Scientist: The target is a diguanylate cyclase from Gammaproteobacteria.

Target sequence: MTRCFNRRYLTELAHRQLDAWGCLVFDLDHFKEINDTQGHAEGDAVLIKFAAFLESKLLDNEAVIRLGGDEFLVFVPGATAERMHQLEDCYRDHADEAPIRFSGGCAVSRPHESVGDTINRADLKLYDRRKQERS

Starting binder sequence: SMSLEERFELIGHILIRMYPKEGITSYEEQYNKAKEELGEVIEDPEAAKIFDKAWEKVKAEDQNR

A model of the two together, with the target as the first chain:
Amino acid sequence: MTRCFNRRYLTELAHRQLDAWGCLVFDLDHFKEINDTQGHAEGDAVLIKFAAFLESKLLDNEAVIRLGGDEFLVFVPGATAERMHQLEDCYRDHADEAPIRFSGGCAVSRPHESVGDTINRADLKLYDRRKQERS
Amino acid sequence: SMSLEERFELIGHILIRMYPKEGITSYEEQYNKAKEELGEVIEDPEAAKIFDKAWEKVKAEDQNR
């Protein structure tokens, strides 16, 4: 299983034949506070540990991609709703293994839905959860 | 199954989120960088044309966020 791959994995995506797919998007709760109180070296260590935590629950053909800052995307080729629910449950049930609390959103591609709309659905779930947690 | 255009849209959505965090903030620079990173994938003129179409869609969706 491989860690966050931004560049080479993108080339692989261009060549892969995919039927259905899914994604989860994550951000870390209160990550700015870690940087502010413990410094950027500790923040970077948290990011590395979180990526490892996400990857630890994935199959070999699934990938963690760090979007930058404290945001992550998990890409699931060949996803079913059942697989995505299983992953969501797994991350929730093992949340105590993560180095920091986190919030997530999930979406599975639909027939005739654009890629952008699929990602946006996951983003909207994450945005809604962060908005409620701020209040 | 995902068409080549849809795969390029996925790549585009990932890149357009990453590039501003790397200091690449204008859409023109992001487009040029994306083509550079895809390299050989878009040496085929037909693939390059498909990427351009996908990128315009990704950019338009980003502008509406």
């Amino acid at each position: 299983m491989t860690r966050c791959f931004n560049r080479r994995y993108l080339t692989e995506l261009a060549h892969r034949q995919l039927d259905a797919w899914g994604c989860l998007v994550f951000d870390l709760d209160h990550f700015k506070e870690i940087n502010d109180t413990q410094g950027h070296a500790e923040g970077d260590a948290v990011l590395i540990k979180f990526a490892a935590f996400l990857e630890s629950k994935l199959l070999d053909n699934e990938a963690v991609i760090r979007l930058g800052g404290d945001e992550f995307l998990v890409f699931v080729p060949g996803a079913t709703a059942e697989r995505m629910h299983q992953l969501e449950d797994c991350y929730r049930d093992h949340a105590d293994e993560a180095p920091i609390r986190f919030s997530g959103g999930c979406a599975v591609s639909r027939p005739h839905e654009s890629v952008g709309d699929t990602i946006n659905r996951a983003d909207l779930k994450l945005y809604d959860r962060r908005k409620q947690e701020r209040s | 199954s995902m068409s080549l255009e849809e795969r390029f849209e996925l790549i585009g959505h990932i890149l357009i989120r990453m590039y501003p965090k790397e200091g690449i903030t204008s859409y023109e620079e992001q487009y040029n960088k994306a083509k550079e990173e895809l390299g050989e994938v878009i040496e085929d003129p037909e693939a390059a044309k498909i990427f351009d179409k996908a990128w315009e869609k990704v950019k338009a969706e980003d502008q509406n966020r």

The structures and outcomes here all come from computer prediction, with no binding measured.

The first mutant is L10→S. The binder's L10 lies against target L13, W21, F75 and V115. How would this change engagement?

Colleague: It weakens predicted engagement, so the starting sequence remains our working design. The mutant has no reliable placement on the target. Serine is probably too small and polar for that hydrophobic patch.

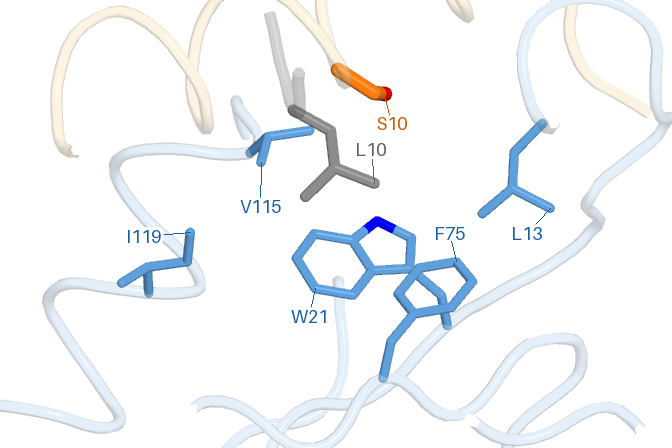
L10→S beside target L13, W21, F75 and V115, with the old side chain gray, the new one orange and target residues blue. The close-ups each come from a single predicted structure, whose polar contacts are dashed; the discussion ignores those that don't recur across predictions.

Scientist: I only have budget for mutants that improve binding. Does E61→S qualify? That glutamate, in the binder's third helix, just grazes target S114 and G116.

Colleague: It qualifies: predicted binding goes up, and we keep it. The serine only brushes target N120, while binder R7 gains contact with target L18. Such marginal contacts don't really explain the gain.

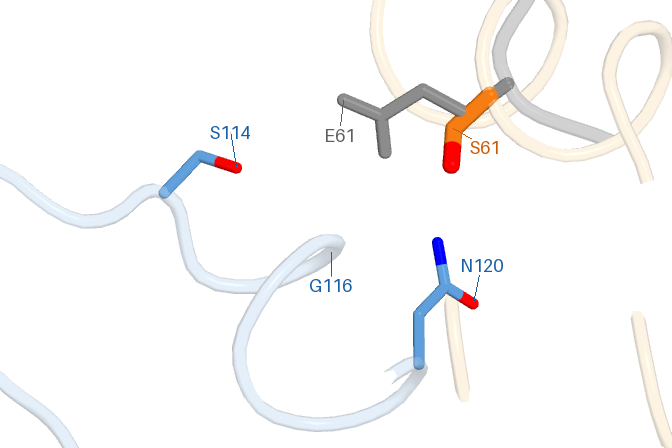
E61→S with target S114, G116 and N120.

Scientist: In which direction does K21→S/L38→F push binding? Binder K21 rests on target G68 and forms a salt bridge with E71, while binder L38 skims target T11.

Colleague: Upward, in the prediction, and both join the working design. S21 gives up the bridge, but F38 settles against target T11. Binder L15 and M18 gain contacts with target R7 and I65, though binder R7 loses some of its own. Better packing may be responsible, but this mutant can't separate the two replacements.

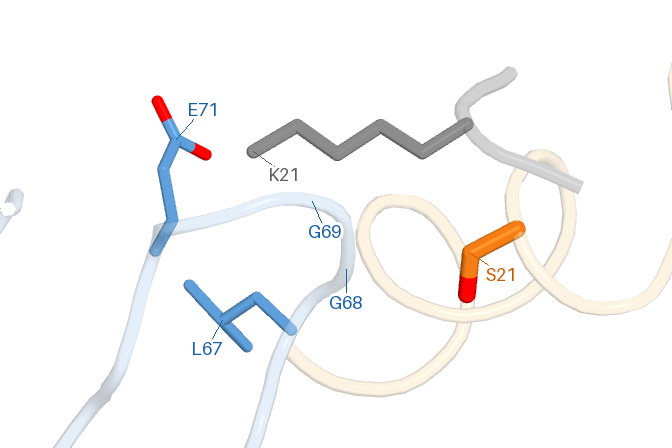
K21→S with target L67, G68 and E71.

Scientist: Binder E22 forms a salt bridge with target R7. With E22→D, how would the binder fare against the working design?

Colleague: Likely far worse, with no dependable binding pose. Aspartate keeps the charge but is one methylene shorter, so I infer that the carboxylate needs glutamate's reach to meet the arginine.

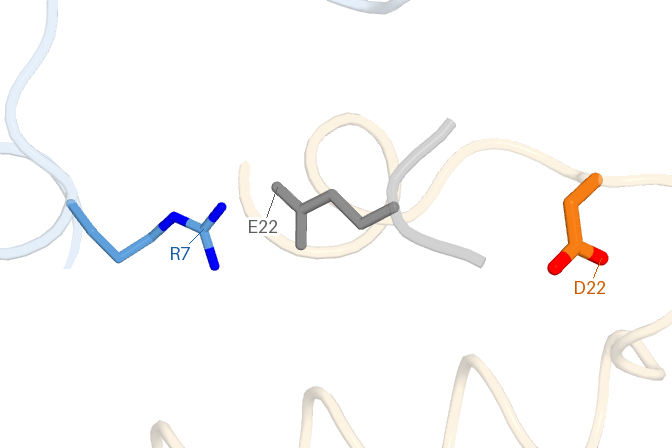
E22→D, overlaid on the earlier design's pose, with target R7.

Scientist: Help me understand how S1→I/E37→A affects recognition. Binder S1 lightly touches target Q17, L18 and D19, and binder E37 lies against target R7, forming a salt bridge.

Colleague: Predicted recognition suffers badly, and the binder's position becomes uncertain. Alanine can't make the bridge, and isoleucine puts a greasy branch beside a largely polar target loop. Either could contribute.

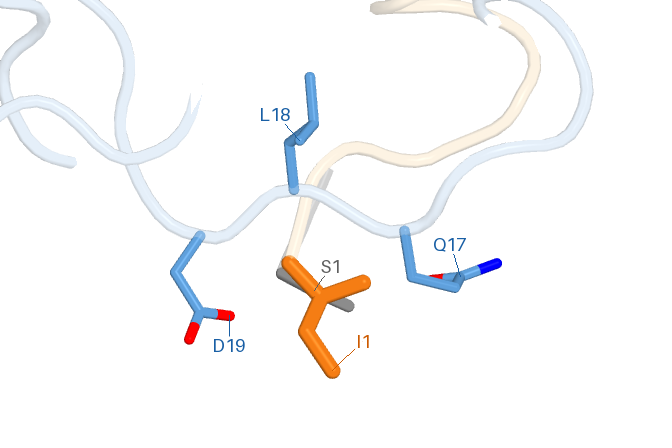
S1→I with target Q17, L18 and D19.

Scientist: Does M2→F/E22→D sacrifice binding strength? Binder M2 makes a backbone hydrogen bond with target L18 and nestles against L18 and W21. Binder E22 pairs with target R7.

Colleague: Yes, a great deal of predicted strength, and no trustworthy pose emerges. E22→D does that on its own, so we learn little about phenylalanine at position 2.

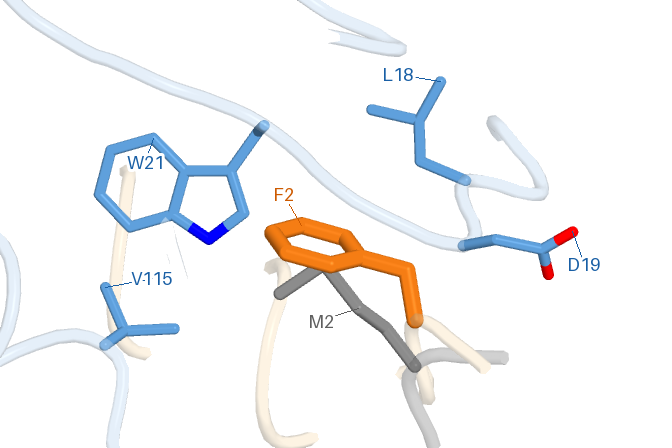
M2→F with target L18, D19 and W21.

Scientist: How would M18→I/E37→L change engagement? Binder M18 contacts target F5, I65 and L67, and binder E37 has its bridge to target R7.

Colleague: It greatly weakens predicted engagement. I18 keeps target F5 and L67 but loses I65, and L37 lies against target R7 and T11 with no charge to offer. Binder S1 gains a hydrogen bond to target Q17, while binder L15 loses target R7. A hydrophobic leucine may be a poor neighbor for that arginine, though this pair alone can't assign blame.

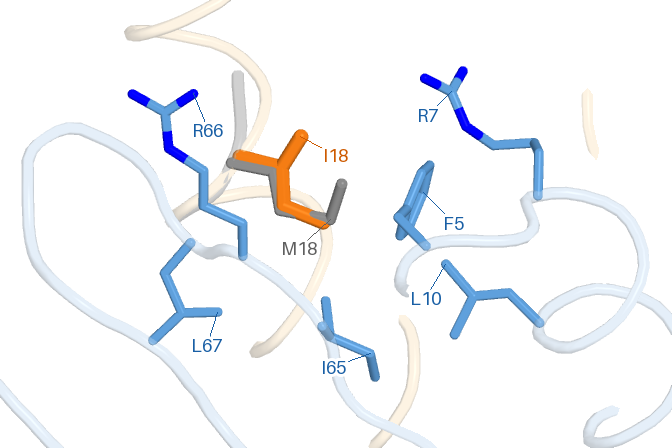
M18→I with target F5, I65 and L67.

Scientist: The binder's own R7 hydrogen-bonds to the backbone of target A14 and R16 and leans on A14. Does R7→M make my budget?

Colleague: It doesn't; predicted binding falls steeply. Methionine touches target L13, A14 and L18, but the hydrogen bonds vanish, and binder L15 again loses target R7. Arginine probably caps the exposed carbonyls at the end of that target helix, which a nonpolar side chain cannot do.

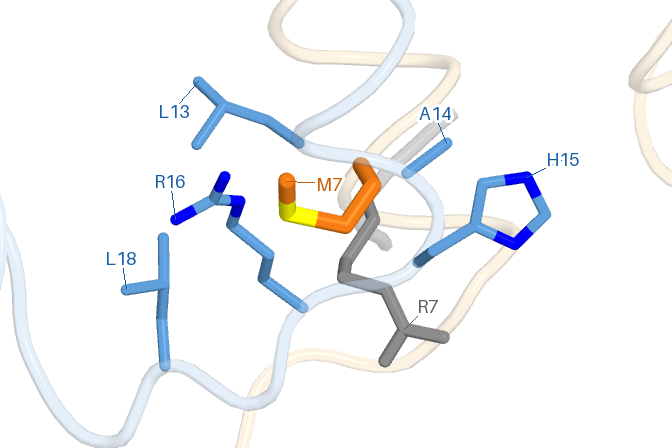
R7→M with target L13, A14, R16 and L18.

Scientist: Which way does M18→I alone push binding? The binder's methionine sits against target F5, I65 and L67.

Colleague: Upward, by prediction, so we carry it forward. Isoleucine touches the same three residues, and may suit that hydrophobic surface because it is less flexible. This also points to E37→L, alone or in combination, as the trouble in the earlier pair.

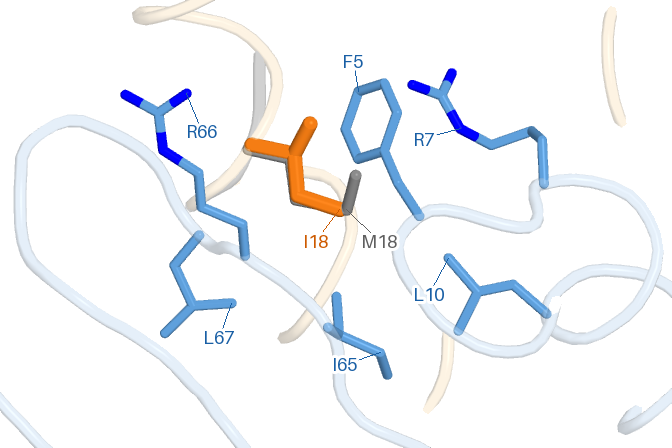
M18→I with target F5, I65 and L67.

Scientist: How would M2→L/H13→Q fare? Binder M2 holds target L18 and W21, and binder H13 lies across target V115, G116 and I119.

Colleague: Likely on par with the working design, which stays as it is. Leucine preserves the packing and the backbone hydrogen bond, and glutamine retains target G116 and I119 but not V115. Binder S21 gains target G68 as binder F38 loses target T11. Both positions seem to accept a side chain of similar size.

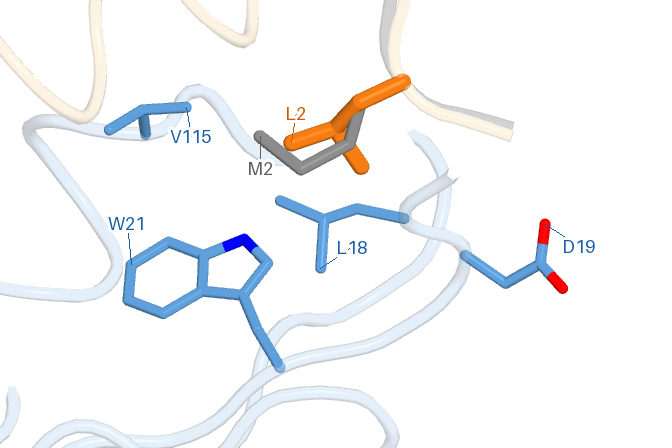
M2→L with target L18, W21 and V115.

Scientist: What does F8→Y/E37→S do to recognition? Binder F8 rests on target A14, and binder E37 pairs with target R7.

Colleague: Predicted recognition looks essentially the same, and we adopt neither. Tyrosine still meets target A14, which binder F38 now reaches too. S37 loses the bridge and merely brushes target T11. So that bridge appears dispensable, at least in this pairing, and its loss alone may not explain the earlier mutants at 37.

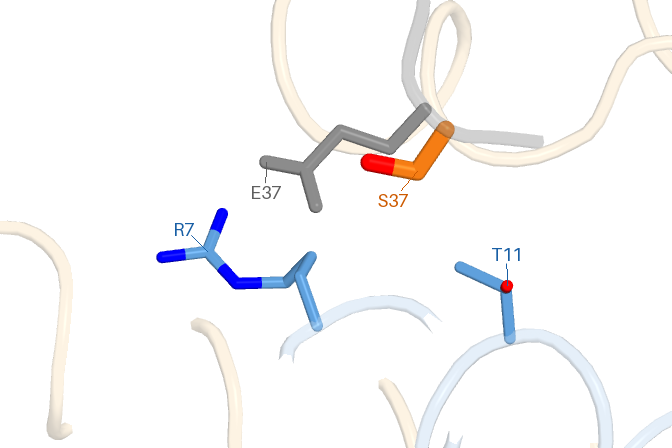
E37→S with target R7 and T11.

Scientist: Does going back with S21→K sacrifice strength? The binder's serine sits lightly by target L67 and G68.

Colleague: Yes, predicted strength drops, so serine stays. Lysine lies on target G68 without recovering its bridge to E71, and binder L15 loses target R7. A small residue probably fits more easily beside this glycine loop.

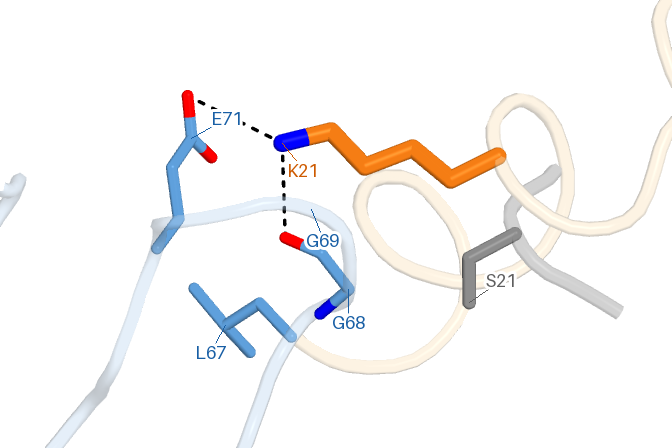
S21→K with target L67, G68 and E71.

Scientist: How would L10→Q change engagement? In the working design, binder L10 fits against target W21, F75 and V115.

Colleague: It sharply weakens predicted engagement, leaving no credible pose. Glutamine is much closer to leucine's size than serine is, so together the two mutants suggest this patch needs hydrophobicity and not just bulk.

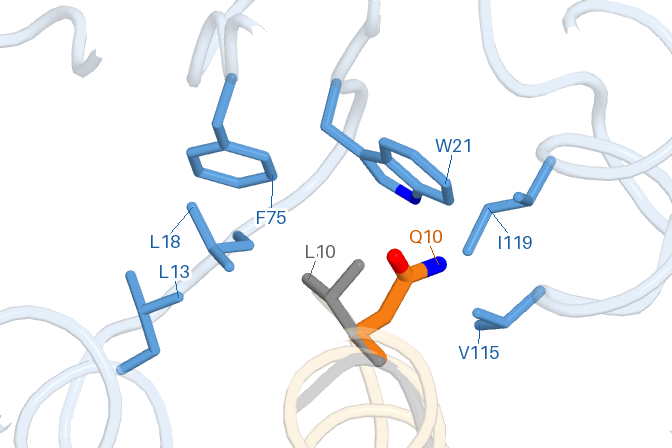
L10→Q, overlaid on the earlier design's pose, with target W21, F75 and V115.

Scientist: Is S21→T worth my budget? Binder S21 has only that light contact with target L67 and G68.

Colleague: No, predicted binding goes far down. Threonine presses against target G68, and the contacts don't explain so large a loss. Its branch close to the backbone might crowd the loop or strain the binder's helix more than flexible lysine does.

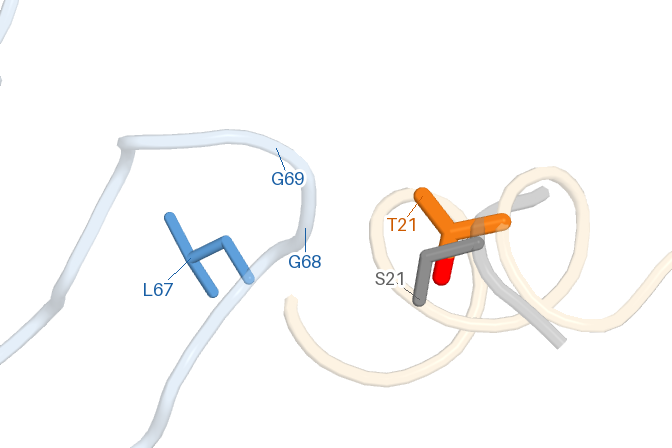
S21→T with target L67, G68 and G69.

Scientist: In which direction does S1→F/E37→S push binding? Binder S1 now makes a backbone hydrogen bond to target D19, and binder E37 bridges to target R7.

Colleague: Steeply downward, as modelled. F1 lies against target Q17 and D19 without the hydrogen bond. S37 again only grazes target T11, and binder F38 reaches target A14. Since E37→S is tolerated alongside F8→Y, I suspect the bulky ring at position 1, though it isn't isolated.

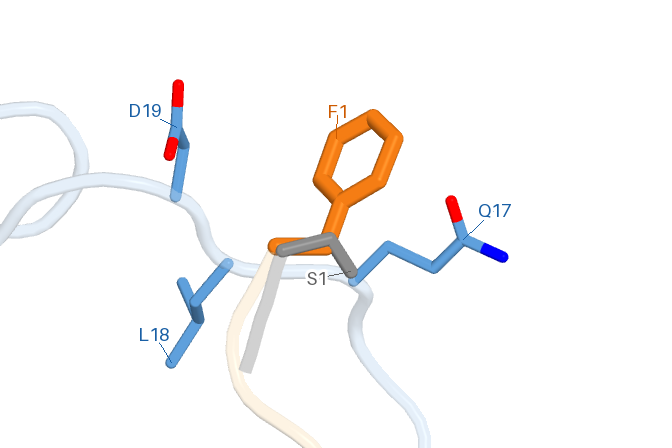
S1→F with target Q17, L18 and D19.

Scientist: How would a binder with S1→A/E9→R fare? Its S1 has that bond to target D19, and its E9 lies against target V115.

Colleague: Likely worse than the working design. Alanine keeps the backbone bond and touches target Q17, whereas arginine only skims target S114 and V115. The reduced contact or reversed charge at 9 may matter, but so may the missing hydroxyl at 1.

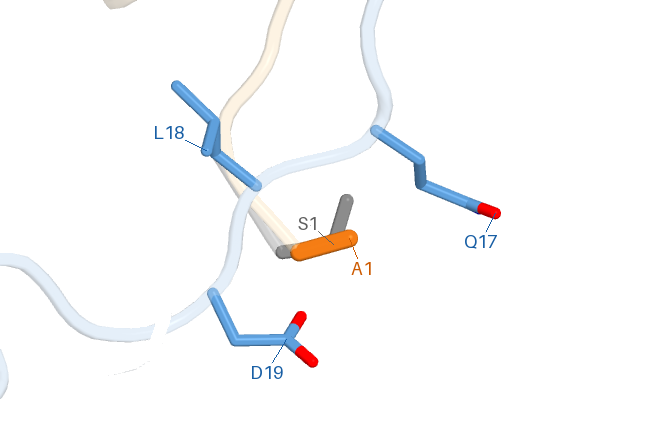
S1→A with target Q17, L18 and D19.

Scientist: What about recognition with L15→F/E37→D? Binder L15 and E37 both lie against target R7, the latter with its salt bridge.

Colleague: Predicted recognition improves, and both enter the working design. F15 spreads across target R7, L10 and T11, while D37 keeps the contact and the bridge. Binder S21 gains target G68, and binder F38 loses target T11. The ring's broader coverage is a plausible reason, but neither replacement appears alone. Notice that aspartate reaches the arginine from 37, although it apparently can't from 22.

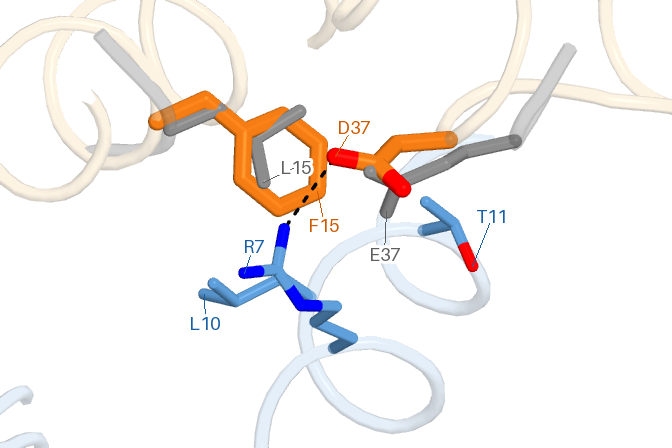
L15→F/E37→D with target R7, L10 and T11.

Scientist: Does E6→Q/I11→Y sacrifice strength? Binder E6 hardly meets target V115, and binder I11 is tucked against target L10, L13 and A14.

Colleague: Yes, the predicted loss is large, and the binder has no convincing placement. Tyrosine may be too big to sit against that target helix, though the lost charge at 6 could contribute.

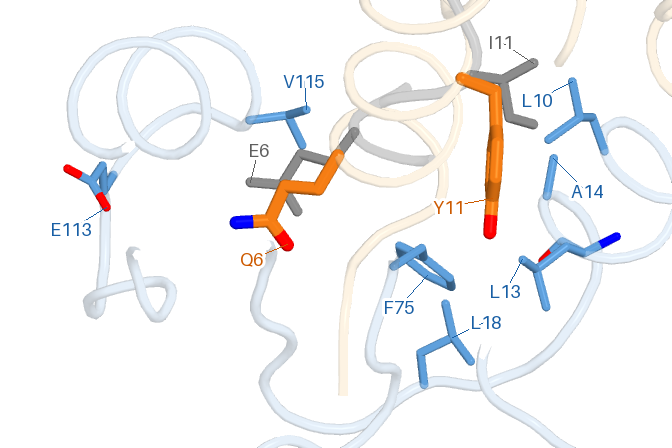
E6→Q/I11→Y with target L10, L13, A14 and V115.

Scientist: How would R7→N/Y19→A change engagement? Binder R7 now hydrogen-bonds to the backbone of target L13, A14 and R16, while binder Y19 just brushes target R7.

Colleague: It greatly weakens predicted engagement, with no reliable pose, so we keep neither. Asparagine can donate hydrogen bonds but probably lacks the reach to cap that helix, consistent with the methionine result. Removing the tyrosine might also disturb the binder's own packing.

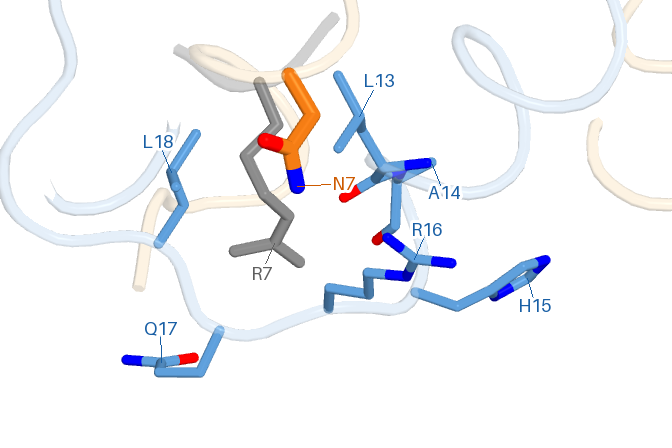
R7→N, overlaid on the earlier design's pose, with target L13, A14 and R16.

Scientist: Which design comes out best overall?

Colleague: The one carrying L15→F/M18→I/K21→S/E37→D/L38→F/E61→S. It is predicted to bind far better than the starting design, with a confidently modelled interface.

Final binder sequence: SMSLEERFELIGHIFIRIYPSEGITSYEEQYNKAKEDFGEVIEDPEAAKIFDKAWEKVKASDQNR

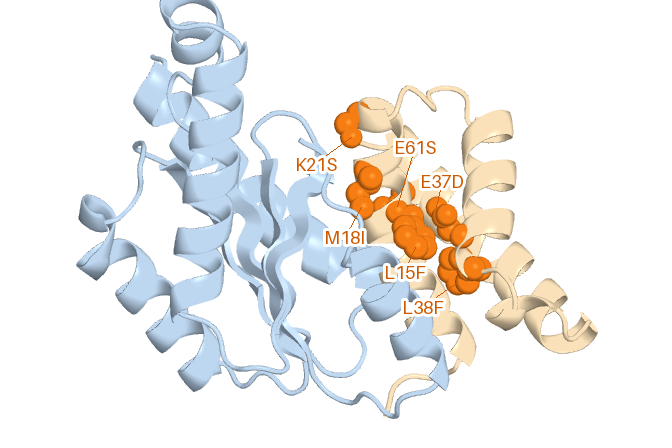
The whole final complex, with the target pale blue, the binder pale orange and side chains that differ from the start as orange spheres.

Scientist: So what does this target want from a binder?

Colleague: The predictions favor a first helix with a well-fitted hydrophobic face. That means leucine at binder position 10 for target W21, F75 and V115, and isoleucine at 18 for target L67. Binder I11, I14 and F15 cover the area around target L10, though the evidence for 11 and 15 comes from paired replacements and 14 is untested.

They also favor long charged side chains at two places: arginine at binder 7 for the backbone of target L13, A14 and R16, and glutamate at binder 22 for target R7. Binder D37 adds a second bridge to that arginine, which seems less essential. Binder R17 pairs with target D123, but is never varied.

At the edges, the predictions favor serine at binder 21 beside the target's glycine loop, and serine at 61. Binder S1 and M2 hold the target's Q17 to D19 loop, and position 2 appears to accept leucine.

Avoid polar residues at binder 10, replacing the arginine at 7, shortening the acid at 22, and lysine or threonine at 21. On less certain evidence from paired replacements, also avoid bulky hydrophobic residues at 1, tyrosine at 11 and leucine at 37.